# Designing a minibinder against peptidoglycan-binding LysM

The target is peptidoglycan-binding LysM from Cellvibrionaceae.

Target sequence: MLEFSIKPRLCVLSAGEEVCRDTLEVRWSADRARSLCLYRADDDQPLRCWEQATKGSFNFELSARATTRFQLREQGAGEPLGQQDFRVVHEERKYRHPRRNPWSFF

Starting binder: DFEETIVEFKRQLDNAKRGIEKFERLAGGKMKRQKEILRLIYSAMKESLKELIRELSESPGKNYDQYFEKFMELFKRRMKKLLQ

The predicted pose of the binder on its target:
């Protein structure tokens, strides 16, 4: 069993913004020692590797223009051990029906 | 759902920022204390939303009102620290 998380997993871009910048916190744990690396799904270069570890954490600065997929991969495995998306969405431009909102004072 | 709720909170936070900027333009060089208080309130809102996104992205399934109540809890906690 492997637990894999990233924080945060969501960025909402305001009107006129094109890039999410954040510090991502990656954490994983397993029920036995593993040798694995963290990757962006479409990048051959690992961001961080661990050898014979039961857990790991890694913080890094991310600049993203679109949803970015992260994977934990063990050497020689055909499938990633875990996968998490950093979602990038744009603020809606259309008016929506009002909801409860403490900020409406402004 | 979570994503839609956060988009709405962000929109309203951006609206609040615009309102503060309008107030600051209208006040010119006056009302420095009120401007300072508004900036502190906005900062607390912004940080509370950031914390909500980080913490609740691991706990999906809540409705809008539940996320709103959690946001208010975080915001009130931060405001208490500012007023100490």

All structures here are computed, and every effect on binding is a prediction that no experiment has tested.

## Step 1: K10Y, Q12K, F68Y, F71A

In the starting binder, our first template, K10 touches target V12, Q12 meets N101 and W103, F68 lies along R100 to P102, and F71 contacts W103. Predicted binding is greatly reduced. The variant cannot be placed reliably, so its contacts are unknown. Removing a ring beside target W103 while bringing in a charge plausibly spoils that tryptophan's surroundings.

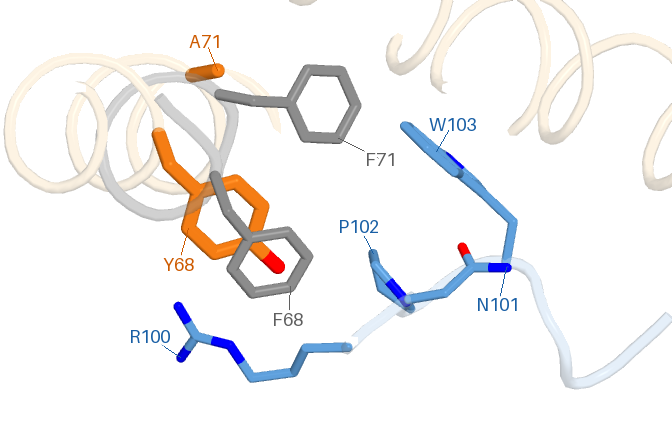
F68Y and F71A are overlaid on the template pose, with old side chains gray, new ones orange, and target R100 to W103 blue. These views use one predicted model apiece and draw its polar contacts as dashes; the discussion ignores those that don't recur across predictions.

## Step 2: E3K, N15E, A16L, M72I

Binder E3 forms a salt bridge with target R87 and touches L10 and V89. A16 meets target F106, M72 meets P102, and N15 has no regular partner. The variant is predicted to bind much more weakly. K3 now sets a positive charge beside target R87, a likely penalty. L16 contacts target W103 instead of F106, which also loses binder L38, so the bulkier leucine may disturb that packing.

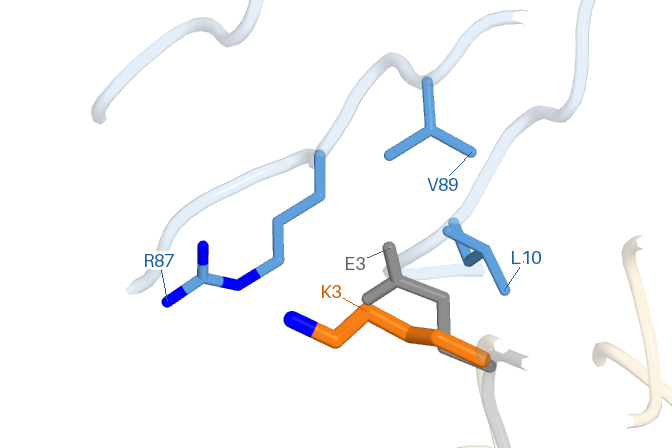
E3K is shown with target L10, R87 and V89.

## Step 3: I6V, S57Q, Y64E

Binder I6 rests against target L10, the S57 backbone hydrogen-bonds to R9, and Y64 touches R99 and bonds to the R100 backbone. These substitutions are predicted to impair binding. Q57 does bond to the backbone of target I6 and R9, and E64 pairs with R99. However, binder I53 leaves target L10 and L38 leaves F106, suggesting that the polar gains cannot repay the lost hydrophobic packing.

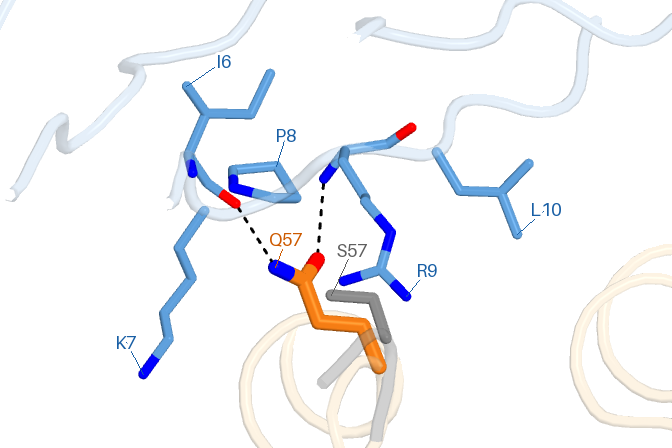
S57Q appears beside target residues I6 to L10.

## Step 4: E4H, R11L, L38I, E58M

On the binder, R11 lies against target E91, L38 meets F106, E58 grazes R9, and E4 has no lasting contact. Predicted binding is essentially unchanged, and the template stays. L11 and I38 keep their predecessors' partners, while H4 and M58 engage nothing consistently, which probably explains the small effect.

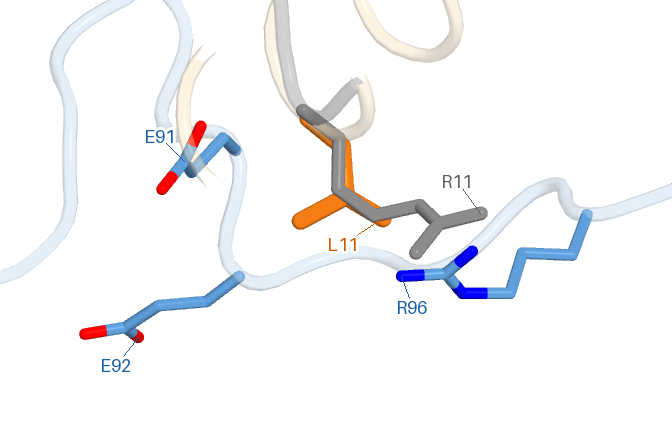
R11L is drawn with target E91, E92 and R96.

## Step 5: E3Y, Q12L, R54V

Binder E3 pairs with target R87, and Q12 touches N101 and W103. R54 lies on target P8, forms a salt bridge with D22 and bonds to the T23 backbone. The set is strongly disfavored by the calculation, and no dependable complex emerges. Neither tyrosine nor valine can maintain a salt bridge, a plausible cost, though the leucine may also contribute.

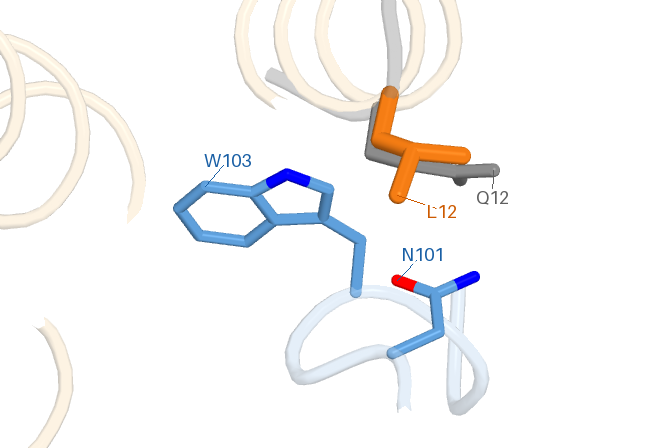
Q12L is shown next to target N101 and W103.

## Step 6: I6V, F9L, R54K, Y64H

Binder I6 contacts target L10, F9 contacts W103, R54 engages P8, D22 and T23, and Y64 meets R99 and R100. The combination is predicted to diminish binding. V6 still reaches target L10, but L9 loses W103, K54 keeps only P8, and H64 keeps only R99. The salt bridge from binder D65 to target R100 also goes. These losses probably outweigh new polar contacts with target E92 and R96.

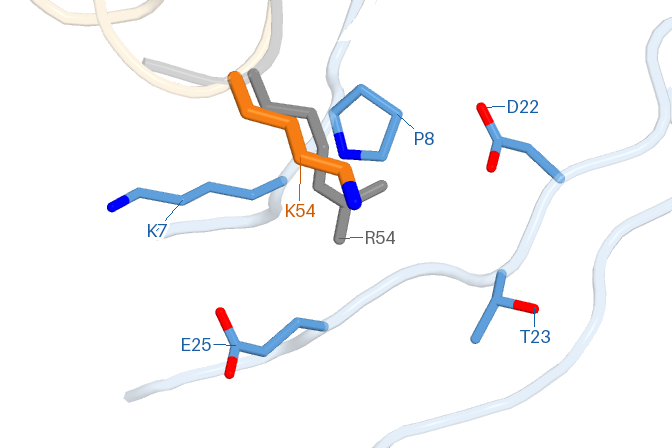
R54K appears with target K7, P8, D22, T23 and E25.

## Step 7: M45G, I53L, R54T, E69R

Binder M45 spans target W103 and F106, I53 touches L10, R54 pairs with D22, and E69 brushes R100. Predicted binding is sharply reduced, with no trustworthy placement. Glycine is a natural suspect, since it removes a side chain serving both aromatic residues and tends to destabilize helices, but its effect is not isolated.

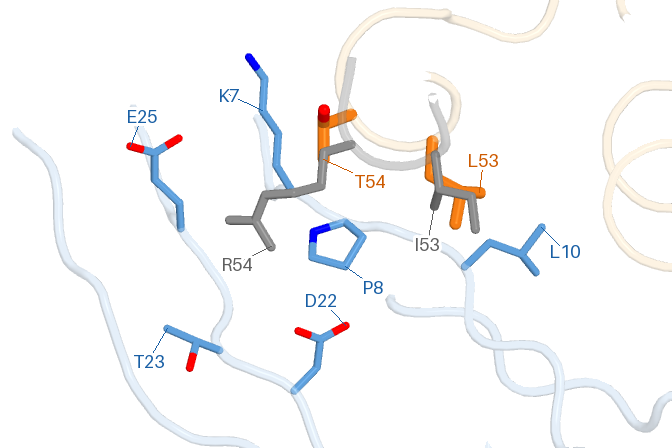
R54T and I53L are shown near target P8, L10, D22 and T23.

## Step 8: F9V, I20W, F71V

The binder's F9 and F71 both contact target W103, while I20 meets F106. This variant is predicted to bind far more weakly. Its docking is uncertain, but valines would cover less of the target tryptophan than phenylalanines do, and W20 might crowd target F106.

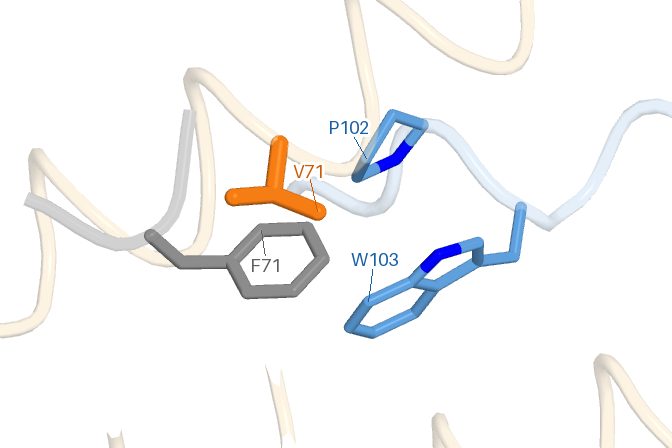
F71V is overlaid on the template pose beside target P102 and W103.

## Step 9: I6M, Q12H, L56A

Binder I6 sits against target L10, Q12 touches N101 and W103, and L56 has no persistent partner. Together the substitutions are predicted to improve binding, and all three enter the template. M6 and H12 keep the same partners, and A56 just reaches target R9. Its neighbor S57 gains contact with target P8 and a hydrogen bond to the R9 backbone. The smaller alanine may let the second helix settle closer, although the credit cannot be divided.

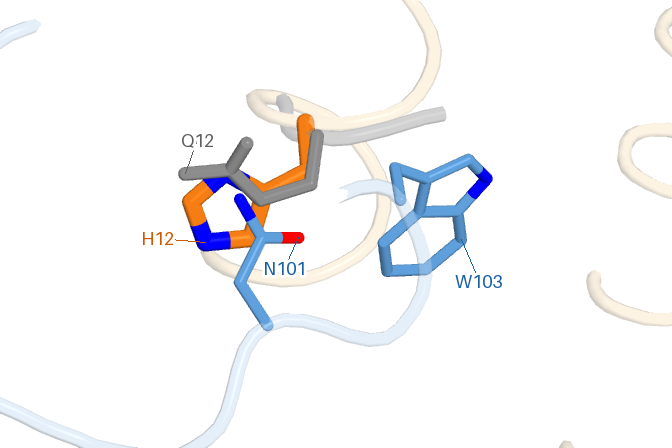
Q12H is drawn with target N101 and W103.

## Step 10: F2H, M6Q, F68L

In the new template, F2 touches target R9 and L10, M6 touches L10, and F68 runs along R100 to P102. The changes are predicted to impair binding severely, leaving the complex poorly defined. Histidine and glutamine would make the surroundings of target L10 more polar, probably a bad match for leucine.

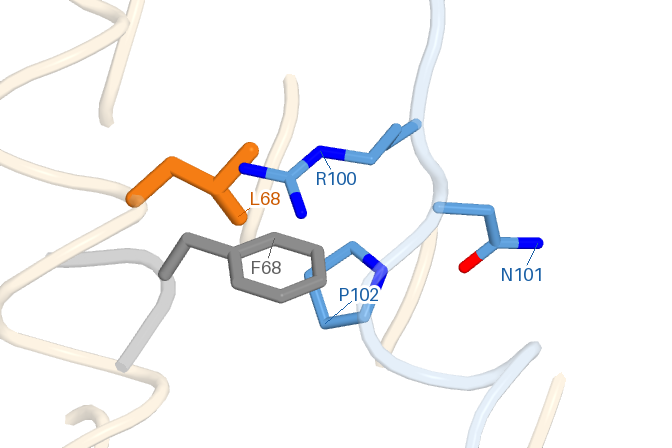
F68L appears alongside target R100, N101 and P102.

## Step 11: E3L, A16H, K50V, F68A

Binder E3 pairs with target R87, A16 meets F106, K50 skims D22, and F68 covers R100 to P102. The calculation strongly disfavors this variant and finds no convincing arrangement. Likely costs include losing the acid opposite target R87 and putting a larger, polar side chain against F106.

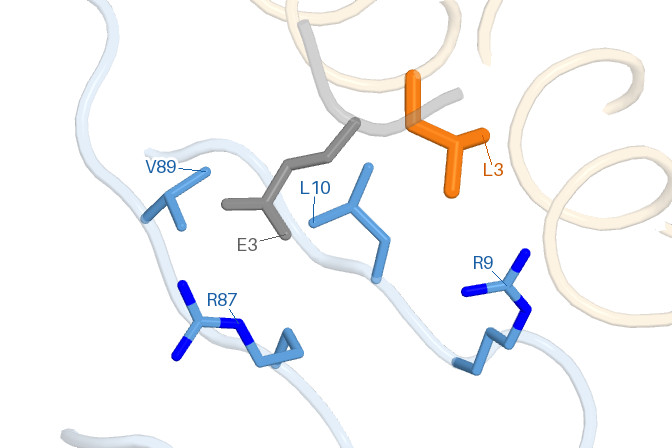
E3L is overlaid on the template pose with target R9, L10, R87 and V89.

## Step 12: R11M, R54W, E58D, F68E

Binder R11 touches target E91 and R93 but sits near the similarly charged R96. R54 engages target P8, D22 and T23, E58 now pairs with K7, and F68 lies along R100 to P102. The variant is predicted to bind more tightly and becomes the template.

M11 contacts target E91 and R96 without the charge conflict. W54 trades the arginine's polar bonds for packing across target K7, P8 and E25. D58 keeps the salt bridge to target K7, E68 makes one with R100, and binder K10 gains hydrogen bonds to S14 and the V12 backbone. Better charge matching and the broad tryptophan ring may both help.

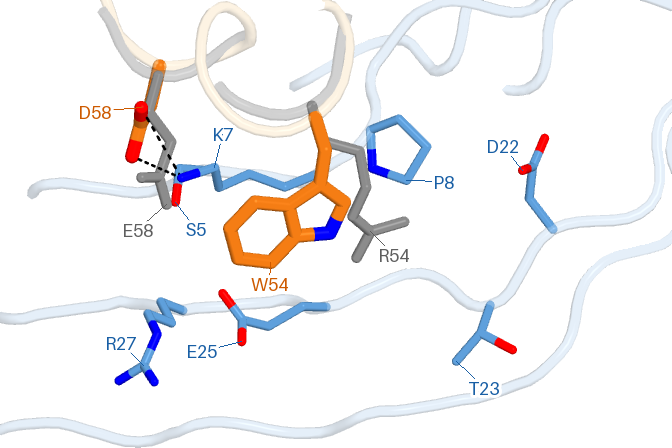
R54W and E58D are shown with target K7, P8, D22 and E25.

## Step 13: E3S, I20V, E55A, S57H

Binder E3 pairs with target R87, I20 touches F106, and E55 grazes K7. S57 fits against target K7 to R9, hydrogen-bonding with R9. Predicted binding is markedly reduced. S3 offers target R87 only a hydrogen bond, V20 loses F106, and H57 retains only K7. Histidine may be too large for the serine's niche, and the lost salt bridge probably adds to the cost.

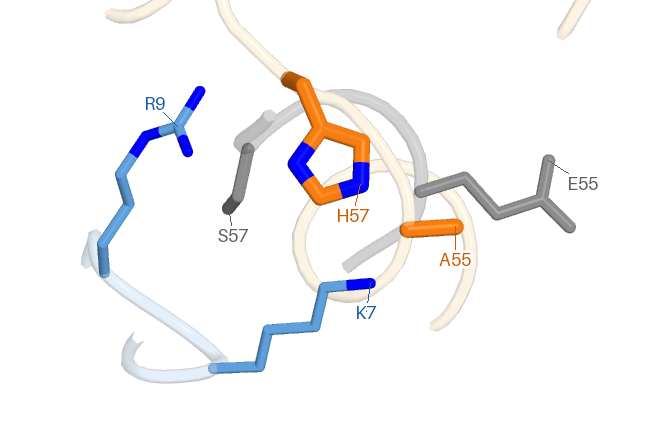
S57H and E55A appear near target K7 and R9, with the template overlaid on the variant's pose.

## Step 14: L38M, I53F, S57Y, F71L

Binder L38 meets target F106, I53 meets L10, S57 adjoins K7 to R9, and F71 touches W103. These substitutions are predicted to diminish binding greatly. No reliable geometry results, but adding rings at binder positions 53 and 57, a helical turn apart, could push the helix off the target.

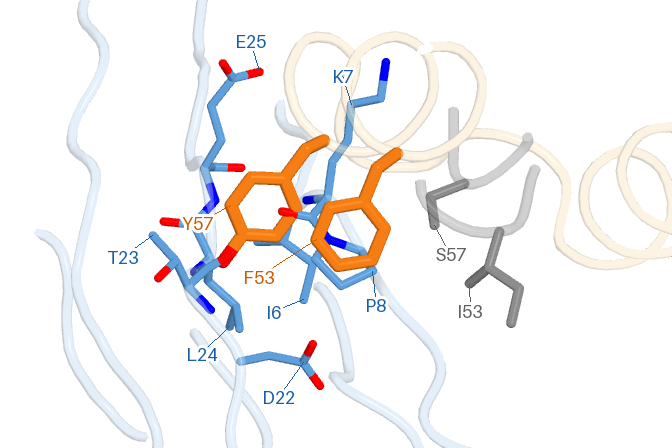
S57Y and I53F are overlaid on the template pose near target I6 to P8 and D22 to E25.

## Step 15: H12Q, I53E, W54R

Binder H12 now touches target P98 and W103, I53 contacts L10, and W54 covers K7, P8 and E25. The variant is predicted to bind much more weakly and cannot be docked with confidence. Q12 and R54 both belong to the starting design, which does dock, so suspicion falls mainly on the charge that I53E brings beside target L10. The reversions may also surrender earlier gains.

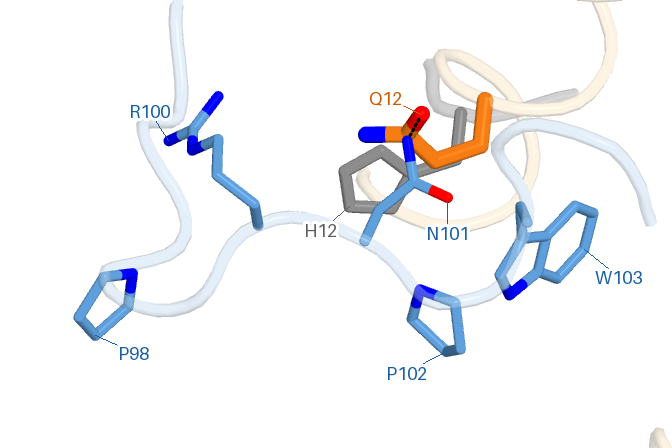
H12Q is drawn with target P98 and R100 to W103.

## Step 16: F2M, I20V, I53T

The binder's F2 lies against target R9 and L10, I20 against F106, and I53 against L10. Predicted binding is reduced. V20 and T53 keep their partners, but M2 only brushes its own, and binder S57 loses its contact with target P8 and its backbone's hydrogen bond to R9. Thinner hydrophobic cover around target L10 may loosen this whole region.

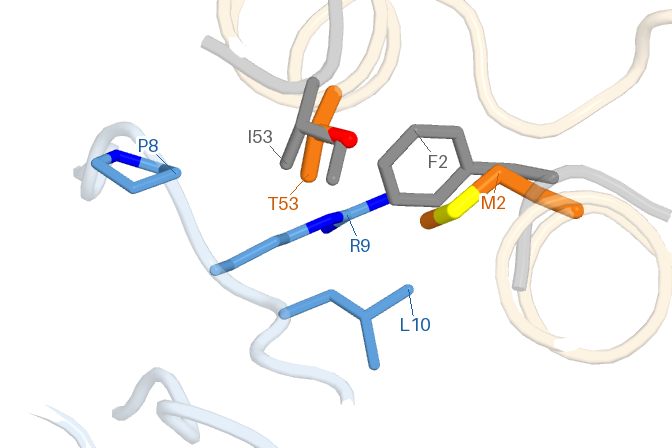
F2M and I53T are shown with target P8, R9 and L10.

## Step 17: E4Q, E8H, Y64M, F71Y

Binder E4 and E8 lightly contact target R96, with E8 also grazing R99. Y64 bonds to the target R100 backbone, and F71 touches W103. Predicted binding is about the same, so the template is retained. Q4 skims target R99, H8 rests on it, M64 meets R100, and Y71 reaches P102 and W103. Binder H12 loses target W103 and M45 loses F106, so gains and losses may cancel.

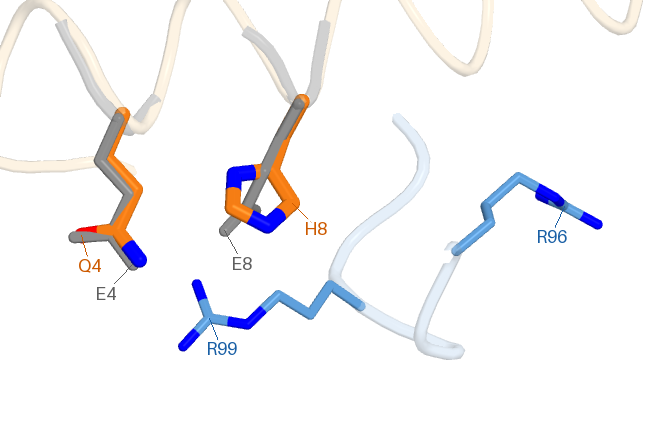
E8H and E4Q appear beside target R96 and R99.

## Step 18: F2V, L13K, I53V, M72V

Binder F2 and I53 both contact target L10, while L13 meets W103 and M72 meets F105. The set is heavily disfavored by the calculation, with no settled binding mode. Smaller side chains around target L10 and a lysine beside W103 could weaken both hydrophobic patches at once.

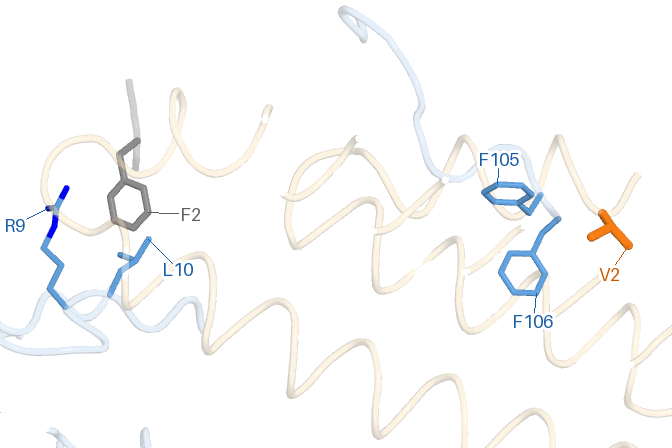
F2V is overlaid on the template pose, with target R9, L10, F105 and F106 drawn.

## Step 19: E3D, L13R, D14P, A16N

Binder E3 pairs with target R87, L13 touches W103, D14 bonds to S14 close to E91, and A16 meets F106. The substitutions are predicted to impair binding greatly, and the new contacts cannot be assigned. Proline probably disrupts the first helix, while arginine and asparagine bring polar groups to the target's aromatic residues.

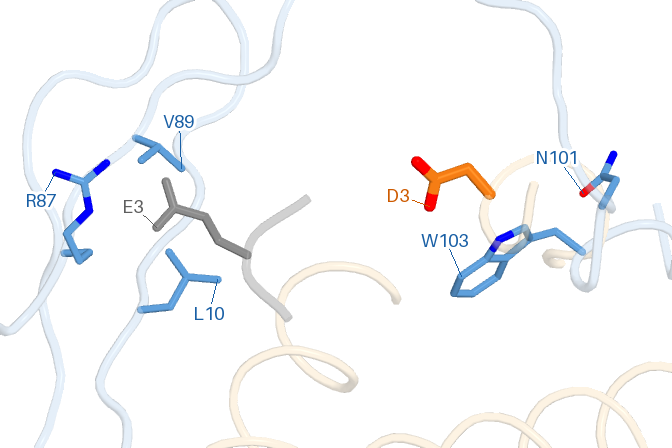
E3D is overlaid on the template pose with target L10, R87 and V89.

## What this target wants from a binder

The best design is the template from step 12, carrying I6M, Q12H and L56A along with R11M, R54W, E58D and F68E. It has a confidently modeled interface and is predicted to bind far more tightly than the start.

Final binder: DFEETMVEFKMHLDNAKRGIEKFERLAGGKMKRQKEILRLIYSAMKESLKELIWEASDSPGKNYDQYEEKFMELFKRRMKKLLQ

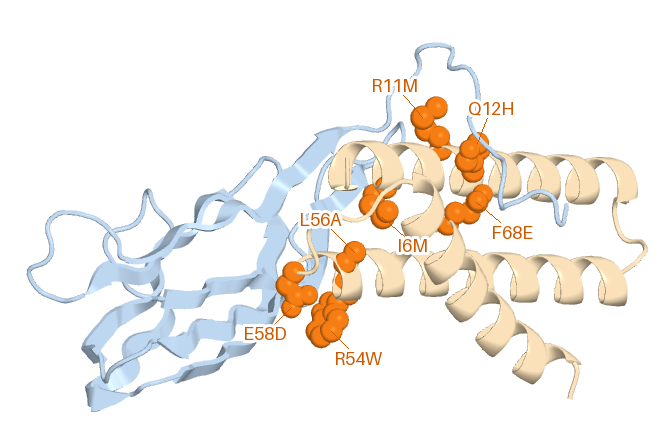
The final complex is shown with the target pale blue, the binder pale orange, and side chains that differ from the start as orange spheres.

Because substitutions always come in groups, preferences at single positions are inferences. Above all, the predictions favor two hydrophobic patches. Binder F2, M6 and I53 surround target L10. At the target's aromatic tail, binder F9, H12, L13, M45 and F71 hold W103; A16, I20, L38, I41 and M45 enclose F106; and M72 and F75 meet F105.

Around these patches, the predictions favor acids facing the target's basic residues: binder E3 with R87, D58 with K7, and E68 with R100. They also favor an uncharged side chain at binder position 11 near target R96, a broad ring at 54 over target P8, and a small serine at 57 that hydrogen-bonds with target R9.

The calculation disfavors variants that markedly shrink the hydrophobic side chains or replace them with charges, remove the acid at binder position 3, enlarge position 57, or put glycine or proline into the contacting helices. Extra polar contacts are not expected to help when they cost packing around target L10, W103 or F106.